Target, a polymerase beta nucleotidyltransferase domain-containing protein from Actinomycetes: MGPHLIVSNAFADVANIDLLLIFGSWAARYHGQPGPPPNDLDILAVGNPDRAAVYQAADKVQELTGMPVNPVIASQERWNDDNDPLMTEIRSSPRVEVSRS

Starting design, a 92-residue minibinder: NKSKMKALLDKYQGIVEKYSAIAKILQKNKHLLSHNKQKALRKFGWLLDDAKEVISEARKSSDSSDKSRKKLKVEFQYMMKRVKAQLRRAMA

Folding the sequences together gives this model.
Amino acid sequence: MGPHLIVSNAFADVANIDLLLIFGSWAARYHGQPGPPPNDLDILAVGNPDRAAVYQAADKVQELTGMPVNPVIASQERWNDDNDPLMTEIRSSPRVEVSRS
Amino acid sequence: NKSKMKALLDKYQGIVEKYSAIAKILQKNKHLLSHNKQKALRKFGWLLDDAKEVISEARKSSDSSDKSRKKLKVEFQYMMKRVKAQLRRAMA
């Protein structure tokens, strides 16, 4: 089972996520960009989820994949902020949107 | 109550400020770090910014219930676990 499907299952019950993304080198490799194999999973959860639930889901993904998981939680306002350096970087680079249904 | 929540938030802000000072030193010297350590340093920065945001939002909410304070403690523990892990990778 690929990491993005493991993320989908692990986050399935986390309420109040409007958008769930994998970004960084894993997403780049998924889209066919060359480079070294990814060492970890960078995840963005946009919305207003319970942070403990997000961190627990991330721990489950790490257990199942053996990859360190780096969750970032951002409000819709922060996600849409063109002056936020991290959100701007994510929007301008490869991403994999993760379905939770 | 308000006094207990303020004391907790001040404590957590102090911890985050100490890690942020370390982040600034590492950032100034990032040319001495391998590629993988530079990546860990960037993620360390992301996680510290997230922790700052959590503290800021908790101050704005004015919710000082025991339930909210216990929730904040759990959330901060999870955040610091990852902050510490990335720092160890950056310094390994």
């Amino acid at each position: 089972m690929g990491p993005h499907l493991i993320v989908s299952n692990a986050f399935a019950d986390v309420a109040n996520i409007d958008l769930l993304l994998i970004f960084g080198s894993w997403a780049a490799r998924y889209h066919g960009q060359p480079g070294p194999p990814p060492n970890d999973l960078d995840i963005l959860a946009v919305g207003n989820p319970d942070r403990a639930a997000v961190y627990q889901a991330a721990d489950k993904v790490q257990e199942l994949t053996g990859m360190p998981v780096n969750p970032v939680i951002a409000s819709q306002e922060r996600w849409n902020d063109d002056n936020d350096p991290l959100m701007t970087e994510i929007r301008s680079s490869p991403r994999v949107e993760v379905s939770r249904s | 109550n308000k006094s207990k929540m303020k004391a907790l938030l001040d404590k957590y802000q102090g911890i985050v400020e100490k890690y942020s000072a370390i982040a600034k030193i590492l950032q100034k010297n990032k040319h001495l770090l391998s590629h993988n350590k530079q990546k860990a340093l960037r993620k360390f920065g992301w996680l510290l910014d997230d922790a700052k945001e959590v503290i800021s939002e908790a101050r704005k909410s004015s919710d000082s219930s025991d339930k909210s304070r216990k929730k904040l403690k759990v959330e901060f523990q999870y955040m610091m676990k990852r902050v510490k892990a990335q720092l160890r990778r950056a310094m390994a």

The site combined a target helix bearing Arg51, Tyr55 and Asp59, a strand running from Val69 to Ile73, the acidic pair Asp40 and Asp42, and a hydrophobic patch formed by Phe23 and Leu86, with Glu89 nearby. The binder faced it with helices 2 and 3. All structures and binding outcomes here were computed, not measured. Each trial added mutations to the baseline, the best design up to that point.

Trial 1, Lys43Gln, was computed to be negative for binding against the starting design. On binder helix 2, the lysine had formed salt bridges with target Asp40 and Asp42. The glutamine variant could not be placed reliably on the target, so the cause of the decline remained unclear.

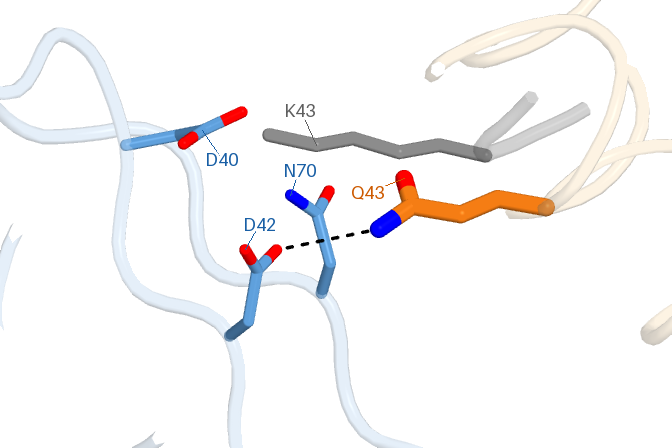
Lys43Gln beside target Asp40, Asp42 and Asn70, with the old side chain in gray, the new one in orange and target residues in blue. In every panel, a dashed line is a polar contact in that particular model; the text follows the consensus of the predictions, so the two can differ.

In terms of predicted binding, Trp46Val in trial 2 was a step backward. The helix 2 tryptophan had rested against target Phe23 and Leu86, and no dependable pose emerged with valine. A small branched side chain probably could not cover this hydrophobic patch as the broad indole ring had.

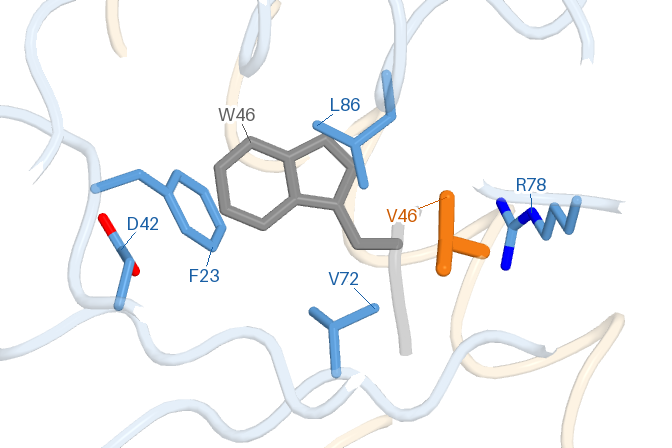
Trp46Val with target Phe23, Asp42, Val72, Arg78 and Leu86.

Given Lys43Val in trial 3, the model expected greatly improved binding. Valine gave up the salt bridges to target Asp40 and Asp42 and packed against target Asn70. Binder Lys39, a helical turn away, took over both bridges, while binder Trp46 gained contact with target Val72. Position 43 therefore seemed to suit a compact nonpolar group better than the longer, polar lysine or glutamine, with a neighbor supplying the charge. This variant became the baseline.

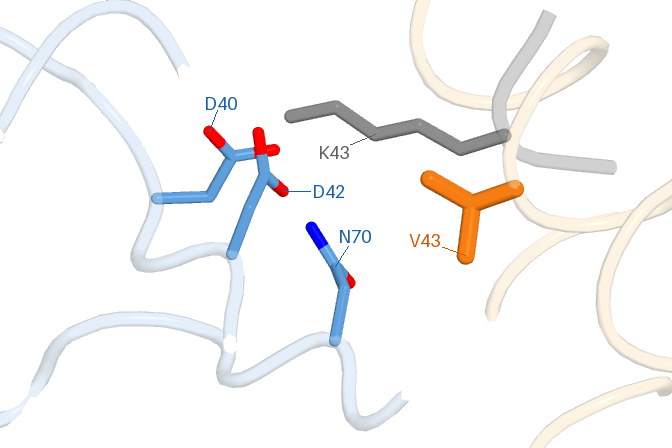
Lys43Val with target Asp40, Asp42 and Asn70.

Trial 4, Asp50Trp, was computed as strongly negative for binding. The binder's aspartate, on helix 2, had made a salt bridge with target Arg51 and a hydrogen bond with target Tyr55. Tryptophan left the binding mode uncertain, perhaps because its bulk could not fit between the two proteins.

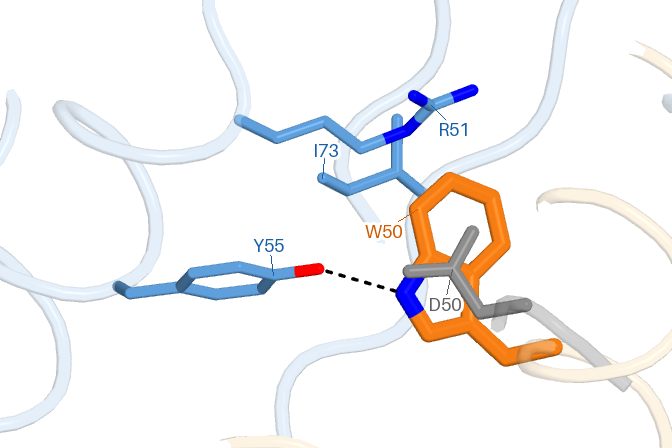
Asp50Trp with target Arg51, Tyr55 and Ile73.

For predicted binding, Asn36Glu + Asp50Ser + Arg82Glu in trial 5 was a large step backward. Binder Asn36 had hydrogen-bonded to target Asn39, and binder Asp50 had engaged target Arg51 and Tyr55. Arg82, on binder helix 3, had paired with target Asp59, bonded to the Val69 backbone and lain against Tyr55 and Pro71. The variant had no reliable pose. Reversing the charge beside target Asp59 was a plausible cause, though the three effects could not be separated.

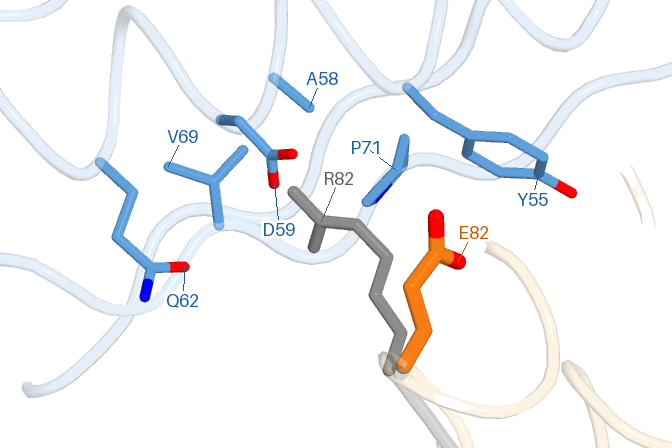
Arg82Glu, with the variant laid onto the earlier design's pose, near target Tyr55, Ala58, Asp59, Gln62, Val69 and Pro71.

With Lys39Gln + Trp46Tyr + Tyr78Lys in trial 6, the model expected much weaker binding. Binder Gln39 lost the bridges to target Asp40 and Asp42, whereas Tyr46 kept the tryptophan's packing partners and added a hydrogen bond to target Asp42. On helix 3, Lys78 stayed against target Tyr55 and paired with Asp59, but gave up the tyrosine's contacts with Ala52 and Gln56. Binder Lys81 also lost its own bridge to that aspartate. The new polar contacts apparently did not cover these losses.

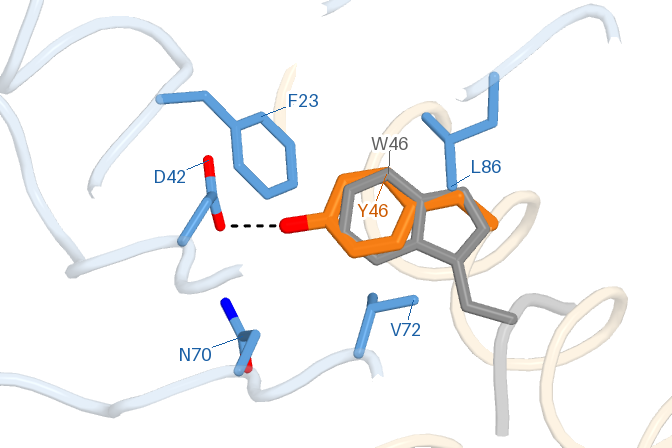
Trp46Tyr with target Phe23, Asp42, Asn70, Val72 and Leu86.

Computed against the baseline, Asn36Tyr + Lys81Arg + Arg89Ala in trial 7 was about flat for binding. Binder Arg81 preserved the salt bridge to target Asp59. Position 36 lost its hydrogen bond to target Asn39, position 89 its packing on target Pro68, and binder Gln86 its hydrogen bond to target Asn70. Those contacts appeared dispensable, at least in this combination, and the baseline stayed.

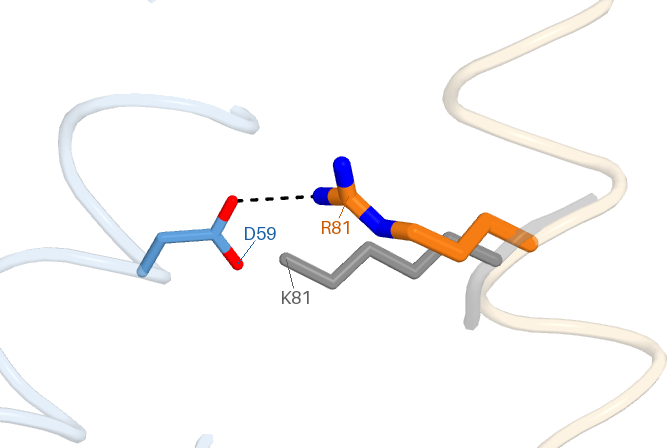
Lys81Arg with target Asp59.

In terms of modelled binding, Lys71Tyr + Lys81Arg + Arg82Tyr in trial 8 fell far behind the baseline. Binder Tyr71 hydrogen-bonded to the target's Asp50, which the lysine had only grazed, and Arg81 again paired with target Asp59. Tyr82 retained packing on target Tyr55 and Pro71 and made new hydrogen bonds, but lacked the arginine's salt bridge to Asp59 and its bond to the Val69 backbone. Losing Arg82 may have been the main cost, although it was not tested alone.

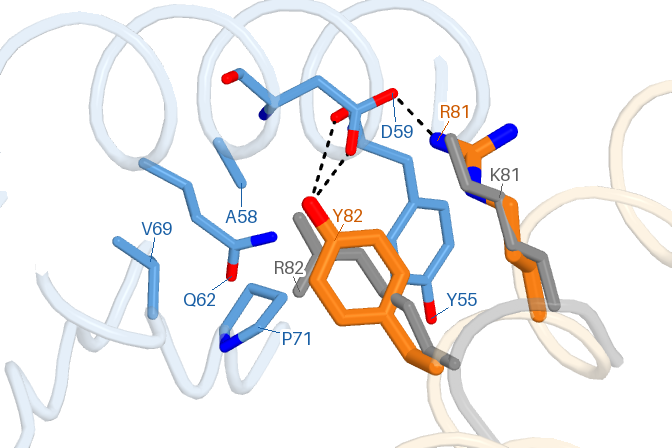
Arg82Tyr and Lys81Arg with target Tyr55, Ala58, Asp59, Gln62, Val69 and Pro71.

Given Met79Ile in trial 9, the model expected much stronger binding. Both side chains packed from helix 3 onto target Tyr55, so the visible differences lay nearby. Binder Leu47 now reached that tyrosine too, binder Asp50 packed against target Arg51, and binder Arg82 slipped off target Pro71. The shorter, less flexible isoleucine may have let both helices settle around the aromatic ring. Met79Ile joined Lys43Val in the baseline.

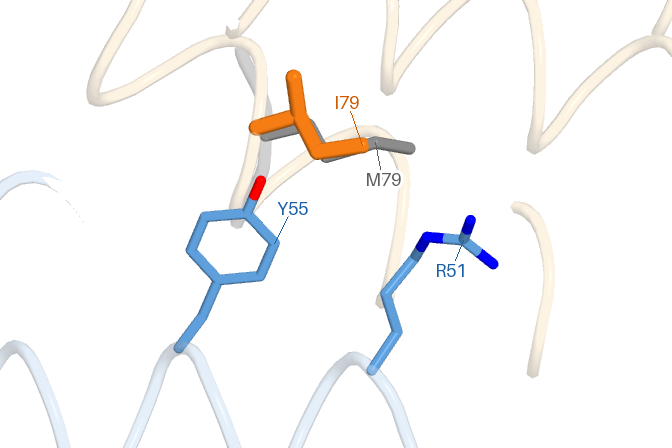
Met79Ile with target Arg51 and Tyr55.

Trial 10, Glu75Leu, was computed as roughly flat for binding. The helix 3 glutamate had touched target Arg51 while sitting near the like charge of target Asp50. Leucine removed that pairing and spread across target Arg51, Ala52 and Tyr55. However, binder Asp50 lost its packing on target Arg51, and binder Lys81 its bridge to target Asp59. Gains and losses may have cancelled, and the baseline was unchanged.

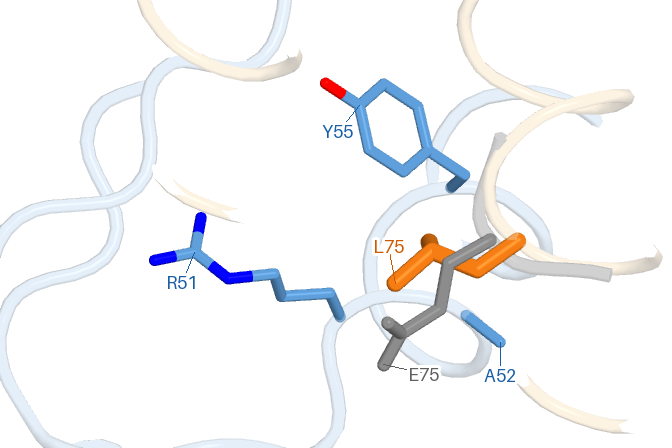
Glu75Leu with target Arg51, Ala52 and Tyr55.

For predicted binding, Leu47Asn + Asp50Ala + Tyr78Leu in trial 11 was neither a gain nor a loss. Binder positions 47 and 50 largely withdrew from target Tyr55, and the alanine could not pair with target Arg51, but binder Glu53 did so instead. Leu78 kept target Ala52 and Tyr55 while losing Gln56. The binder's Asp50 thus seemed replaceable when another acid could serve the arginine. The set was not adopted.

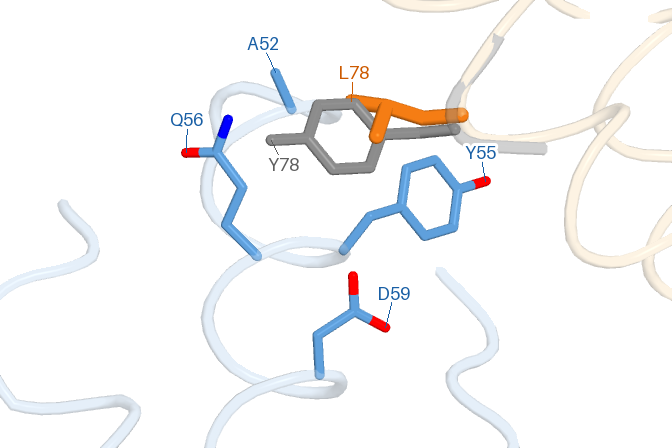
Tyr78Leu with target Ala52, Tyr55, Gln56 and Asp59.

With Lys39Arg in trial 12, the model expected sharply diminished binding. The lysine had bridged both target Asp40 and Asp42, whereas arginine reached only Asp42. Binder Arg89 picked up target Asp40, and binder Asn36 lost its bond to target Asn39. Conserving charge was evidently not enough, and lysine's compact ammonium group may have fitted the acidic pair better than a broad guanidinium.

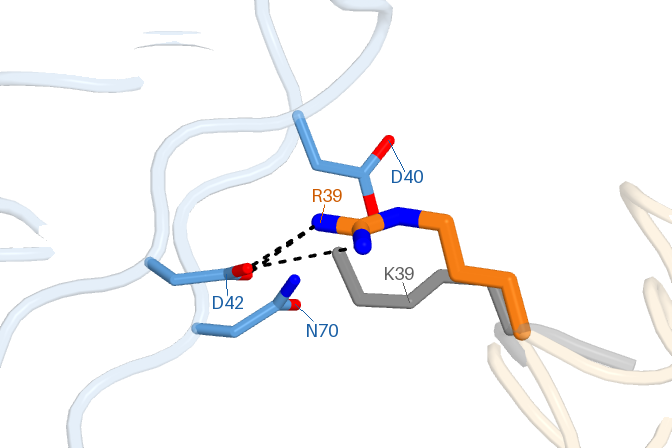
Lys39Arg with target Asp40, Asp42 and Asn70.

Computed against the baseline, Tyr78Ser in trial 13 was negative for binding. The tyrosine had covered target Ala52, Tyr55 and Gln56 and hydrogen-bonded to the last of these, while serine only brushed Tyr55. Since leucine had been tolerated here in trial 11, lost nonpolar bulk was a likelier cause than the lost hydrogen bond.

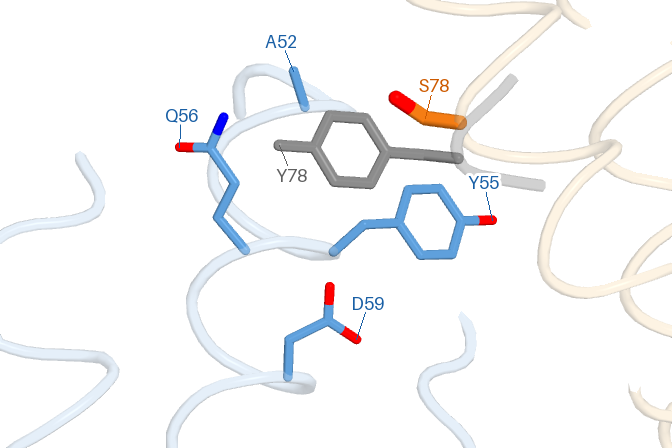
Tyr78Ser with target Ala52, Tyr55, Gln56 and Asp59.

In terms of predicted binding, Glu75Leu + Gln77Gly + Tyr78Leu in trial 14 was an improvement. Leu75 removed the negative charge near target Asp50 and covered target Arg51, Ala52 and Tyr55. Leu78 packed on target Ala52, Tyr55 and Gln56 without the tyrosine's hydrogen bond, and binder position 77 made no lasting target contact before or after. The leucines plausibly formed a continuous nonpolar surface against the target helix. Each had appeared earlier without a gain, and the glycine was never tested alone, so no single mutation could take the credit. All three entered the baseline.

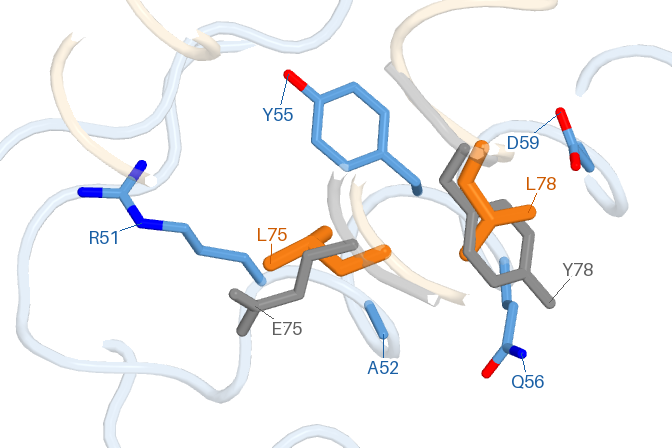
Tyr78Leu and Glu75Leu with target Arg51, Ala52, Tyr55, Gln56 and Asp59.

Given Glu17Asp in trial 15, the model expected essentially unaltered binding. This position lay on binder helix 1, where neither acid held any contact with the target. Shortening it left the charge intact, and the mutation was not kept.

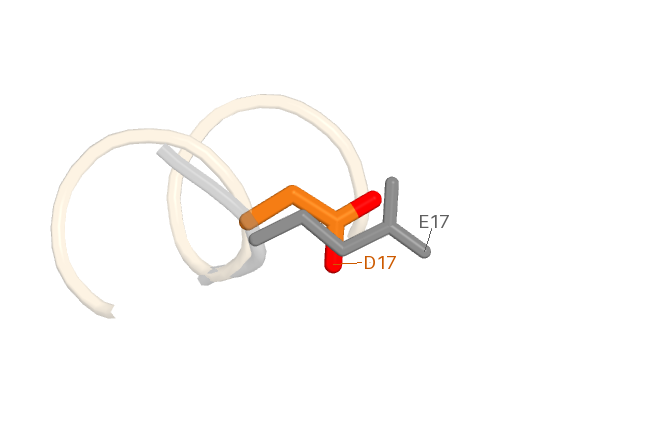
Glu17Asp, with no target residue close enough to be drawn.

Trial 16, Arg42Tyr, was computed to be negative for binding. On binder helix 2, the arginine had formed a salt bridge with target Glu89. Tyrosine packed against that glutamate and hydrogen-bonded to it, but a neutral hydroxyl probably could not replace the attraction between opposite charges.

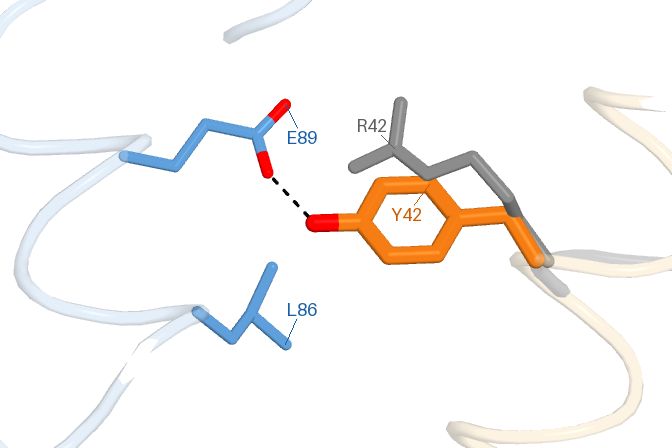
Arg42Tyr with target Leu86 and Glu89.

For modelled binding, Glu57Asp in trial 17 was neither an advance nor a setback. The helix 2 glutamate had paired with target Arg51, which the shorter aspartate scarcely reached. Binder Glu53 formed a bridge instead, possibly making up the difference, and the baseline stood.

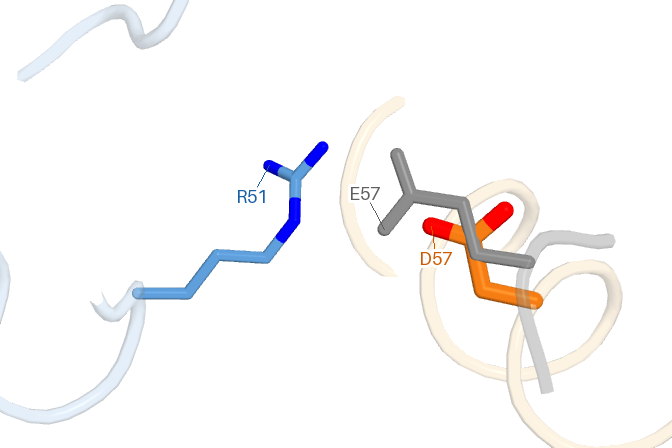
Glu57Asp with target Arg51.

With Glu57Gln in trial 18, the model expected about the same binding as the baseline. The salt bridge to target Arg51 became a hydrogen bond. Binder Asp50 still supplied a countercharge, which may explain why a second one mattered little. The mutation was not carried forward.

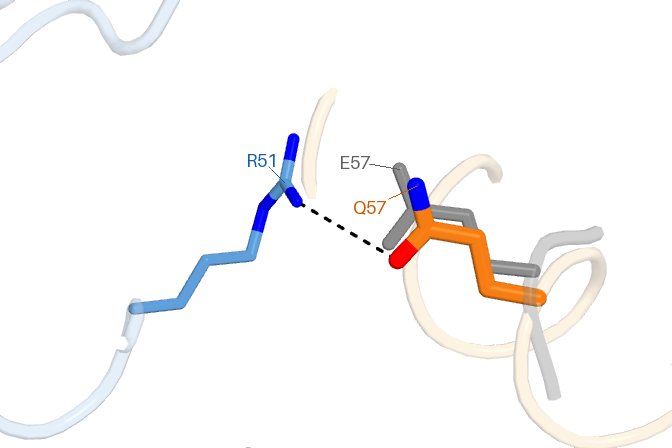
Glu57Gln with target Arg51.

The best design overall came from trial 14. It carried Lys43Val + Glu75Leu + Gln77Gly + Tyr78Leu + Met79Ile, had a confidently modelled interface and was predicted to bind far better than the start.

Final design: NKSKMKALLDKYQGIVEKYSAIAKILQKNKHLLSHNKQKALRVFGWLLDDAKEVISEARKSSDSSDKSRKKLKVLFGLIMKRVKAQLRRAMA

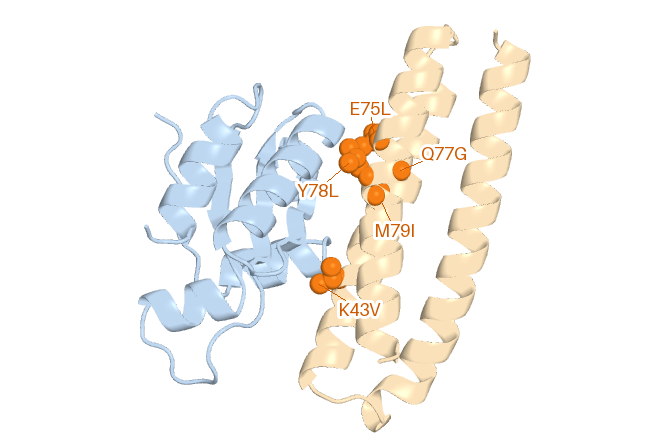
The whole final complex, with the target in pale blue, the binder in pale orange and side chains that differ from the start as orange spheres.

The predictions favored a binder that surrounded target Tyr55 with aliphatic side chains, namely Leu47, Leu75, Leu78 and Ile79. They also favored a compact nonpolar Val43 against target Asn70 and a large aromatic Trp46 over target Phe23, Val72 and Leu86. Around this packing, they preferred well-matched charges: binder Lys39 for target Asp40 and Asp42, binder Arg42 for target Glu89, and at least one helix 2 acid for target Arg51. Binder Arg82 at target Asp59 also looked important, though that evidence came only from combined mutations.

The predictions disfavored small side chains at binder positions 46 and 78, tryptophan at 50, glutamine at 43, tyrosine at 42 and even the conservative arginine at 39. Binder positions 17 and 57 tolerated the changes tried, as did 36, 81 and 89 when mutated together. The largest predicted gains came from valine at 43 and isoleucine at 79, both branched hydrophobic residues whose arrival gave neighboring side chains new contacts with the target.